# Side-chain swaps in an antibody Fv directed at 5-carboxymethyl-2-hydroxymuconate isomerase

The target was 5-carboxymethyl-2-hydroxymuconate isomerase from Nitrospirota.

Target sequence: MPHVVIESTGELQAVYQAFAPMLQRTEGEIVKVQECYLAKSGREALLDAVVIEQGTARSFFIQLKRHETTITVRLLPATDPEKTPAVKKAMALVAGLIRKVYPASRYGKTNLQEYLESPVSM

Starting Fv, numbered sequentially along each chain: VH: EVQLVESGGGLVQPGGSLRLSCAASGFTFSSYNMHWVRQATGKGLEWVSGIITSGKTYYPDSVKGRFTISRENAKNSLYLQMNSLRAGDTAVYYCARGMPGSPSPFGPMDVWGQGTTVTVSS VL: DIQMTQSPSTLSASVGDRVTITCRASQSIFFFLAWYQQKPGKAPKLLIYKASSLHSGVPSRFSGSGSGTEFTLTISSLQPDDFATYYCKQGFSLPTFGQGTKVEIK

Backbone model:
């Protein structure tokens, strides 16, 4: 299962407040993160993502969970998308947003390292 | 004229097997996620299986390994093979259609059949 | 598993009453909540999906609200056709239903 652990004591409220729709467009591929929903507890958030690759659209949620020293980025099981490169890029965009909000944070355990070495600009 | 009609219920001894069928009509069957939900007499609803358009299947722990959901798109038919039946499996079994437009394998169920009764008794 | 708890288990009401049924999830399910109506001897019928969206053909006296862990179904003015059992169901993970709320004539 694709995942990113981010070592941070930061609250998800700040990620939610900083969120703006994200778009990454490359040849034959569109990756969009279009909405952020924060749980009342502040310890979980969902990000509404859509990817288009080779003419196929996939809609899914990316799930953030805050633990005492980490924020985890995972795919929400309730949407269970095919784990394509475009889906993994969407997760990397979200991880990058968290790093932008918390610049002192660091990537911890992950199987998406290939996608995280591309900085999110704009 | 969307319809789901269950059949194959009956009386069976513990340890026995039954195969339930659900005949679908009035919609493009292959485009919809499908579910089985059961209800014991005087009790609440319990989701017992789902199958999405790709053919991926889902089960709760209470039936995993004993029940198998399948679909035959060419025949507009959904099936539930129930093995190793127990007294606790006694219920009315409903076939249900997943609501269109949701990417979730666990989404709302907008059309239900009339149910077929399974009685497991020694 | 996510446990769904409804309250009350049974309520008595008169035609014209405002009826409120609550549903509590053991953890956040965001808006992945649906409400169903069931009458004796019949299959359930979908009323509300996404916590607050009214399903096609459902009378406007039905409404849903809430997000996260606490949700309500409201019938603004109870009609004879509304005496039934109501179930909430979460779809955030493997589906689970609340135990049901029976609405009876007072």
């Amino acid at each position: 299962m694709p995942h990113v652990v981010i070592e941070s004591t930061g609250e998800l409220q700040a990620v939610y407040q900083a969120f703006a729709p994200m778009l990454q467009r490359t040849e034959g591929e569109i990756v969009k993160v279009q909405e952020c929903y924060l749980a009342k507890s502040g310890r979980e958030a969902l990000l509404d993502a859509v990817v288009i690759e080779q003419g196929t659209a996939r809609s899914f949620f990316i799930q953030l969970k805050r633990h005492e020293t980490t924020i985890t980025v995972r795919l929400l099981p309730a949407t269970d998308p095919e784990k394509t490169p475009a889906v993994k890029k969407a997760m990397a965009l979200v991880a990058g947003l968290i790093r932008k909000v918390y610049p002192a944070s660091r990537y911890g355990k992950t199987n998406l390292q290939e996608y995280l070495e591309s900085p999110v600009s704009m | 004229e969307v319809q789901l009609v269950e059949s194959g219920g009956g009386l069976v001894q513990p340890g026995g097997s039954l195969r339930l069928s659900c005949a679908a009509s009035g919609f493009t069957f292959s485009s919809y996620n499908m579910h089985w939900v059961r209800q014991a007499t005087g009790k609440g609803l319990e989701w017992v299986s789902g199958i999405i358009t790709s053919g991926k299947t889902y089960y709760p722990d209470s039936v995993k390994g004993r029940f198998t959901i399948s679909r035959e798109n060419a025949k507009n038919s959904l099936y539930l093979q129930m093995n190793s039946l127990r007294a606790g499996d006694t219920a009315v079994y409903y076939c249900a259609r997943g609501m269109p437009g949701s990417p979730s394998p666990f989404g709302p169920m907008d059309v239900w059949g009339q149910g077929t009764t399974v009685t497991v008794s020694s | 598993d996510i446990q769904m708890t409804q309250s009350p288990s049974t309520l008595s009401a008169s035609v014209g009453d405002r009826v409120t049924i609550t549903c509590r999830a053991s953890q956040s399910i965001f808006f992945f909540l649906a409400w169903y109506q069931q009458k004796p001897g019949k299959a359930p019928k979908l009323l509300i999906y996404k916590a607050s969206s009214l399903h096609s053909g459902v009378p406007s006296r039905f409404s849903g609200s809430g997000s996260g862990t606490e949700f309500t179904l409201t019938i603004s003015s109870l009609q004879p056709d509304d005496f039934a059992t109501y179930y909430c169901k979460q779809g955030f993970s493997l589906p689970t239903f609340g135990q049901g709320t029976k609405v009876e004539i007072k």

All structures and changes in binding were computed predictions, and none was confirmed by experiment.

## Trial 1

For the variant combining heavy-chain Tyr58→Phe/Pro105→Ser with light-chain Phe30→Ile, binding was expected to be weaker than the starting design's. Originally, heavy-chain Tyr58 hydrogen-bonded to target Asp80, and heavy-chain Pro105 lay against target Ala78 and Thr79. Light-chain Phe30, in CDR-L1, covered target Tyr37, Ala39, Glu44, Ala45 and Leu46. The variant could not be placed reliably, so the lost hydroxyl and aromatic ring were only possible causes. The starting design remained the running best.

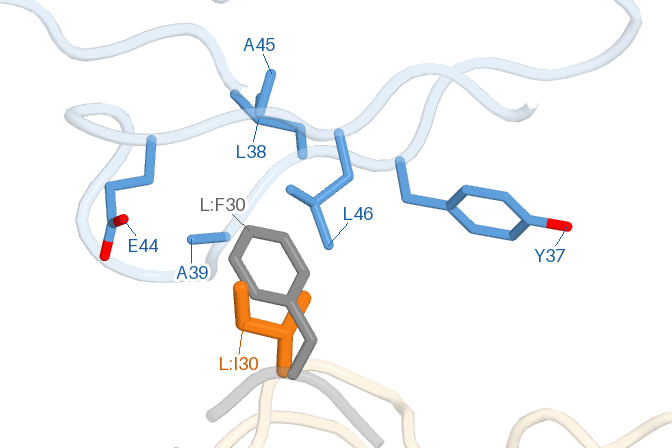
Light-chain Phe30→Ile near target Tyr37, Ala39, Glu44 and Leu46, with the old side chain gray, the new one orange and target residues blue. The close-ups each come from a single predicted structure, whose polar contacts are dashed; the text follows the consensus of the predictions, so the two can differ.

## Trial 2

Heavy-chain Pro103→Phe with light-chain Phe32→Gln was predicted to be, in a word, worse. The CDR-H3 proline had rested on target Ser59, and the CDR-L1 phenylalanine on target Leu46 and Phe61. Polar glutamine probably suited that hydrophobic patch poorly, but the variant's binding geometry was uncertain and the swaps could not be separated. Neither was kept.

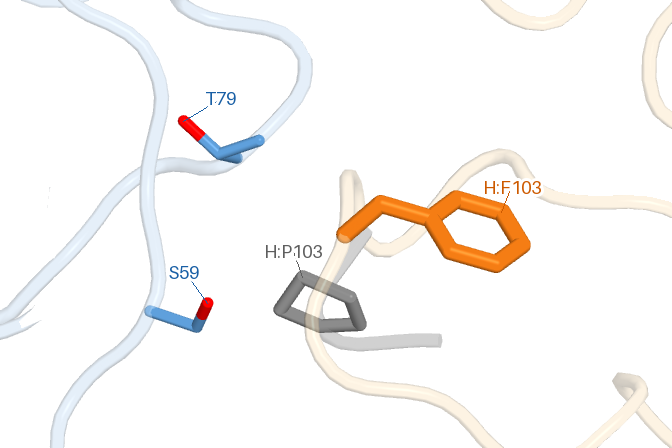
Heavy-chain Pro103→Phe, superimposed on the earlier design's pose, beside target Ser59 and Thr79.

## Trial 3

For light-chain Phe30→Ser/Phe32→Ile, the prediction was reduced binding. These CDR-L1 rings had together covered target strand residues including Tyr37, Leu46 and Phe61. Smaller side chains would presumably bury less of that surface, although no dependable model of the complex emerged. The starting design was retained.

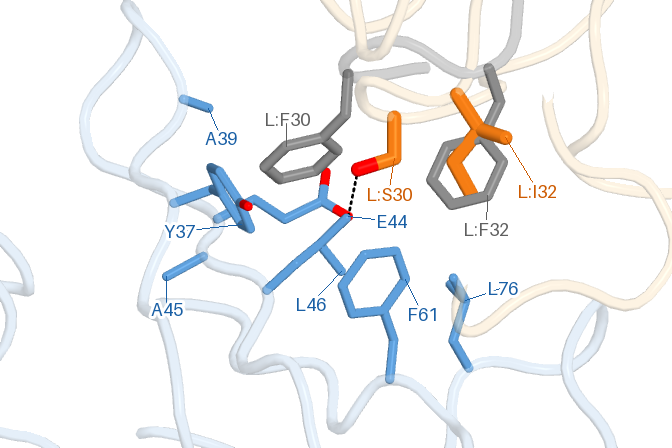
Light-chain Phe30→Ser/Phe32→Ile with target Tyr37, Leu46, Phe61 and Leu76.

## Trial 4

After heavy-chain Pro103→Lys/Phe106→Tyr and light-chain Phe92→Tyr, the binder was predicted to hold the target more tightly than the running best did. In CDR-L3, Phe92 had leaned on target Leu76. Tyrosine kept that contact, added packing against target Glu44 and Leu46, and hydrogen-bonded to target Glu44 and Gln63.

In the heavy chain, Tyr106 stayed on target Ala78, Lys103 left target Ser59 and merely grazed Thr79, and Pro105 lost its packing on target Thr79. The light-chain hydroxyl offered the most plausible explanation, though it was not tested alone. All three swaps were carried forward.

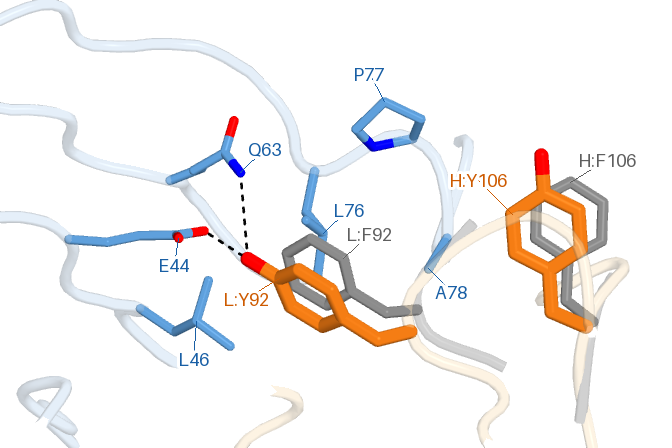
Light-chain Phe92→Tyr and heavy-chain Phe106→Tyr with target Glu44, Leu46, Gln63, Leu76 and Ala78.

## Trial 5

For the light-chain Gly91→Leu/Leu94→Val variant, binding was expected to be stronger than the running best's. The contacts of these CDR-L3 residues did not explain the gain: before and after, position 91 only brushed target Ala78, and position 94 had no persistent partner on the target. The variant became the running best.

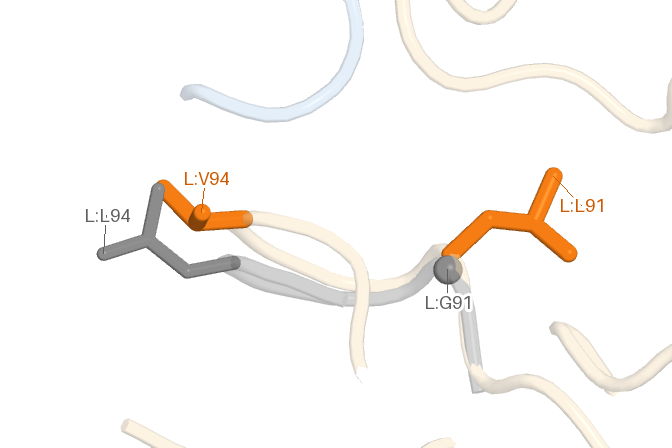
Light-chain Gly91→Leu/Leu94→Val, with no target residue near enough to be drawn.

## Trial 6

Light-chain Ser28→Ile/Phe32→Leu was, in short, predicted to be far worse. Within CDR-L1, isoleucine settled against target Ala39, which serine had scarcely reached. Leucine, however, kept target Phe61 while losing the ring's contacts with Leu46 and Leu76. The binder shifted, and light-chain Tyr92 also lost target Leu46, suggesting that the ring had helped seat neighbouring residues. Both swaps were discarded.

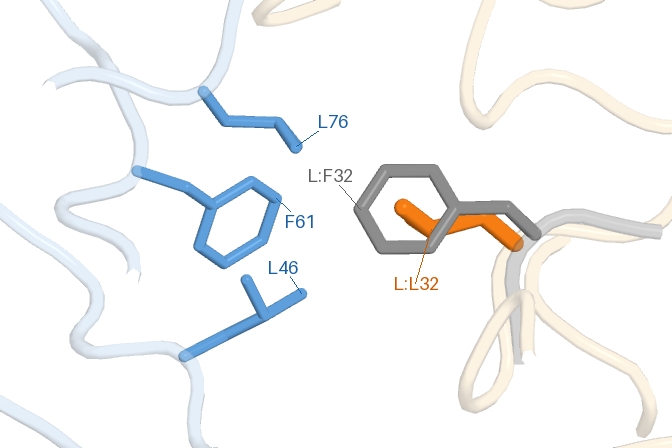
Light-chain Phe32→Leu with target Leu46, Phe61 and Leu76.

## Trial 7

For heavy-chain Lys103→Pro with light-chain Leu91→Gly/Tyr92→Phe, the prediction was greatly reduced binding. Each swap restored a starting residue. Light-chain Phe92 still met target Leu46 and Leu76 but lacked the hydroxyl that had bonded to Glu44 and Gln63. The other two positions remained marginal contacts, while heavy-chain Ser104 gained packing on target Ala78. The lost hydrogen bonds probably contributed, although the other reversions may have too. The running best stood.

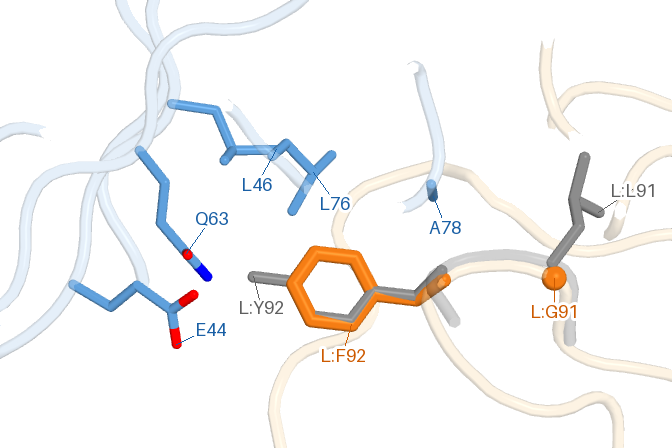
Light-chain Leu91→Gly/Tyr92→Phe with target Glu44, Leu46, Gln63, Leu76 and Ala78.

## Trial 8

After heavy-chain Tyr58→Leu/Lys103→Pro/Tyr106→Phe, the modelled binder held the target more loosely than the running best did. Proline packed against target Ser59 and Phe61, where lysine had only skimmed Thr79, and phenylalanine preserved the contact with target Ala78. In CDR-H2, leucine forfeited the hydrogen bond to target Asp80 and found no replacement. That loss, or removal of the lysine's charge, may have outweighed the added packing. The swaps were dropped.

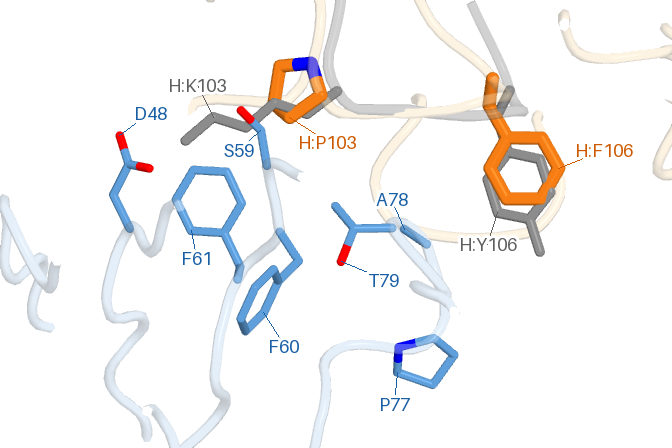
Heavy-chain Lys103→Pro/Tyr106→Phe with target Asp48, Ser59, Phe61, Ala78 and Thr79.

## Trial 9

For the light-chain Phe30→Val variant, binding was expected to be far weaker than the running best's. The ring had spanned target Tyr37 to Ala39 and Glu44 to Leu46, and without it no reliable binding mode was found. This single swap implied that a small hydrophobic side chain could not substitute for a broad aromatic face. Phenylalanine was retained.

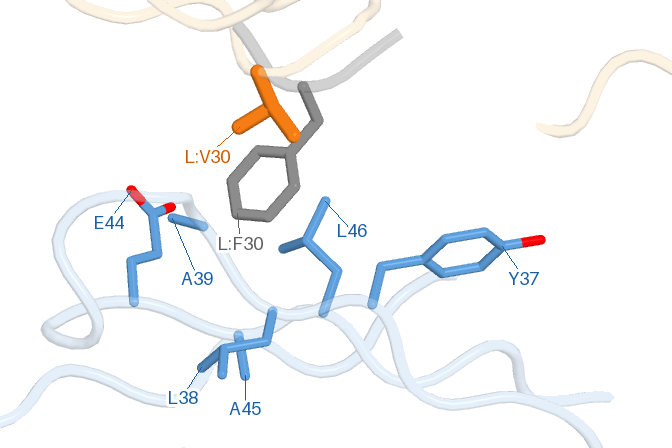
Light-chain Phe30→Val with target Tyr37 to Ala39 and Glu44 to Leu46.

## Trial 10

The computed verdict on light-chain Leu91→Thr was, in a word, worse. Both residues made only glancing contact with target Ala78, so the interface offered no explanation. A bulky nonpolar side chain might support CDR-L3 from within, which would also fit the poorer results of the glycine-bearing designs. Leucine stayed.

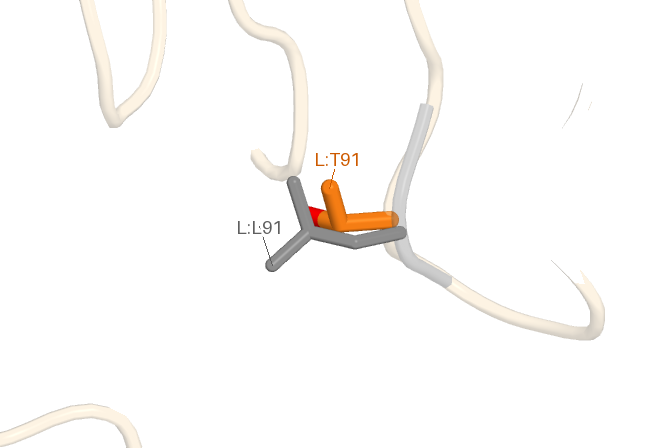
Light-chain Leu91→Thr, with no target residue close enough to appear.

## Trial 11

For light-chain Phe30→Lys, the prediction was sharply reduced binding. The variant had no trustworthy placement on the target. Lysine is long, but flexible and charged, and presumably could not reproduce the ring's packing on target Tyr37 and Leu46, even with acidic Glu44 nearby. The swap was rejected.

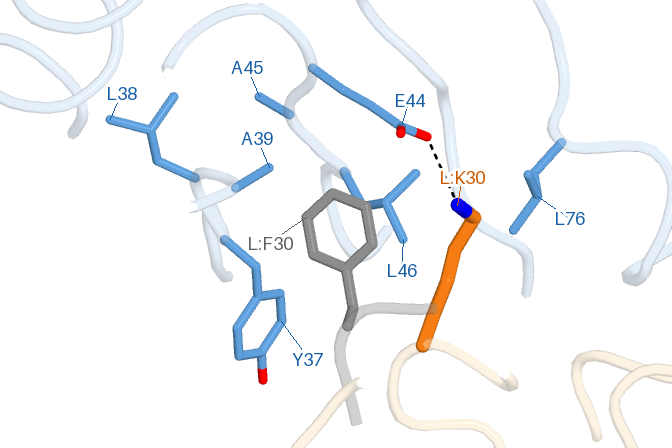
Light-chain Phe30→Lys with target Tyr37, Glu44, Leu46 and Leu76.

## Trial 12

After light-chain Phe31→Tyr/Ser93→Arg, the binder was predicted to hold the target far more loosely than the running best did. The CDR-L1 phenylalanine had lain against target Tyr37 and Phe61, whereas the CDR-L3 serine had made no lasting target contact. A buried hydroxyl or a crowding arginine could have been responsible, but the modelled complex was too uncertain to tell. Neither swap was adopted.

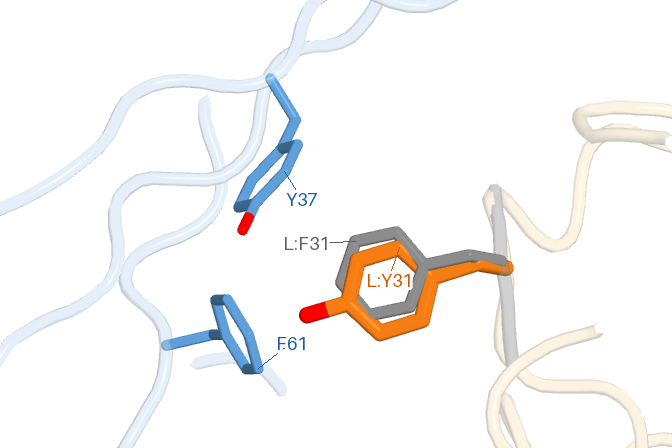
Light-chain Phe31→Tyr with target Tyr37 and Phe61.

## Trial 13

For the heavy-chain Pro105→Lys variant, binding was expected to be far stronger than the running best's. This CDR-H3 proline had simply rested on target Ala78. Lysine packed against target Ala78 and Asp80, formed a salt bridge with Asp80, and hydrogen-bonded to the backbone of target Pro77. Its own backbone also bonded to that of Ala78.

Nearby, heavy-chain Lys103 gained a hydrogen bond to target Ser59, while heavy-chain Ser104 lost one to the target Ala78 backbone. Lysine supplies a positive charge and a backbone NH, both absent from proline, and either could have helped. The variant became the running best.

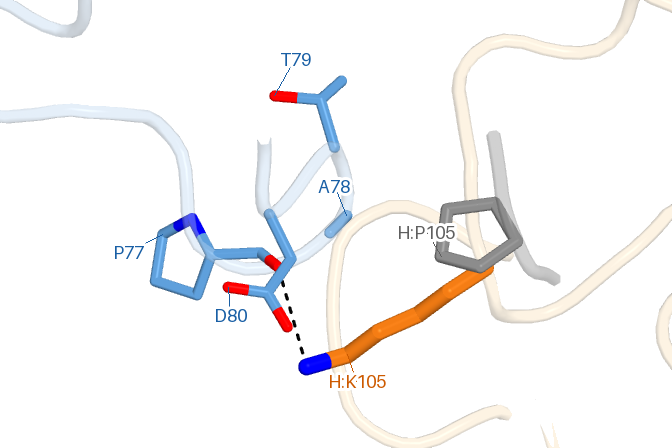
Heavy-chain Pro105→Lys with target Pro77, Ala78, Thr79 and Asp80.

## Trial 14

Light-chain Tyr92→Val was, put briefly, predicted to be far worse. Valine still reached target Leu76 but lost the hydrogen bonds to Glu44 and Gln63 and the packing on Glu44 and Leu46. Light-chain Phe30 also lost target Leu38. The site appeared to favor both the ring's reach and its hydroxyl, and tyrosine was kept.

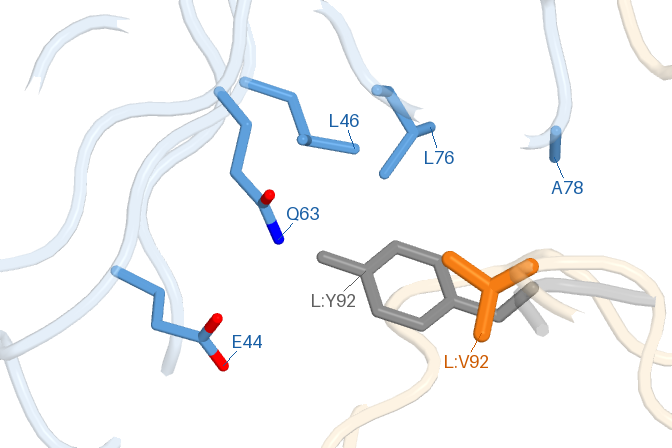
Light-chain Tyr92→Val with target Glu44, Leu46, Gln63 and Leu76.

## The overall best and what the predictions favored

The overall best came from trial 13 and carried heavy-chain Pro103→Lys/Pro105→Lys/Phe106→Tyr and light-chain Gly91→Leu/Phe92→Tyr/Leu94→Val. It was predicted to bind far better than the starting design, and its interface was modelled with confidence.

Final sequence: VH: EVQLVESGGGLVQPGGSLRLSCAASGFTFSSYNMHWVRQATGKGLEWVSGIITSGKTYYPDSVKGRFTISRENAKNSLYLQMNSLRAGDTAVYYCARGMPGSKSKYGPMDVWGQGTTVTVSS VL: DIQMTQSPSTLSASVGDRVTITCRASQSIFFFLAWYQQKPGKAPKLLIYKASSLHSGVPSRFSGSGSGTEFTLTISSLQPDDFATYYCKQLYSVPTFGQGTKVEIK

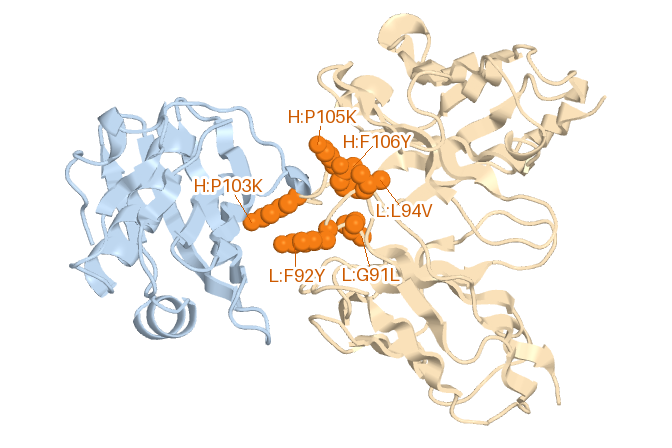
The whole final complex, with the target pale blue, the binder pale orange and side chains that differ from the start as orange spheres.

Across the target's strands and Leu76, the predictions favored light-chain aromatics: phenylalanine at 30, tyrosine at 92 to bond with target Glu44 and Gln63, and, on the evidence of combined swaps only, phenylalanine at 31 and 32. Light-chain Leu91 was preferred despite minimal contact.

From the heavy chain, they favored positive charges and hydrogen-bond donors around target Asp80, supplied by Lys105, Tyr58 and the unvaried Lys56. Heavy-chain Lys103 ultimately formed a salt bridge with target Asp48 and lay against Ser59 and Phe61, while heavy-chain Tyr106 covered target Ala78, although neither swap was tested alone.

The changes to avoid, by these predictions, were replacing the light-chain rings with smaller or charged side chains, putting a small polar residue at light-chain 91, and removing the hydrogen-bond partners of target Glu44, Gln63 and Asp80.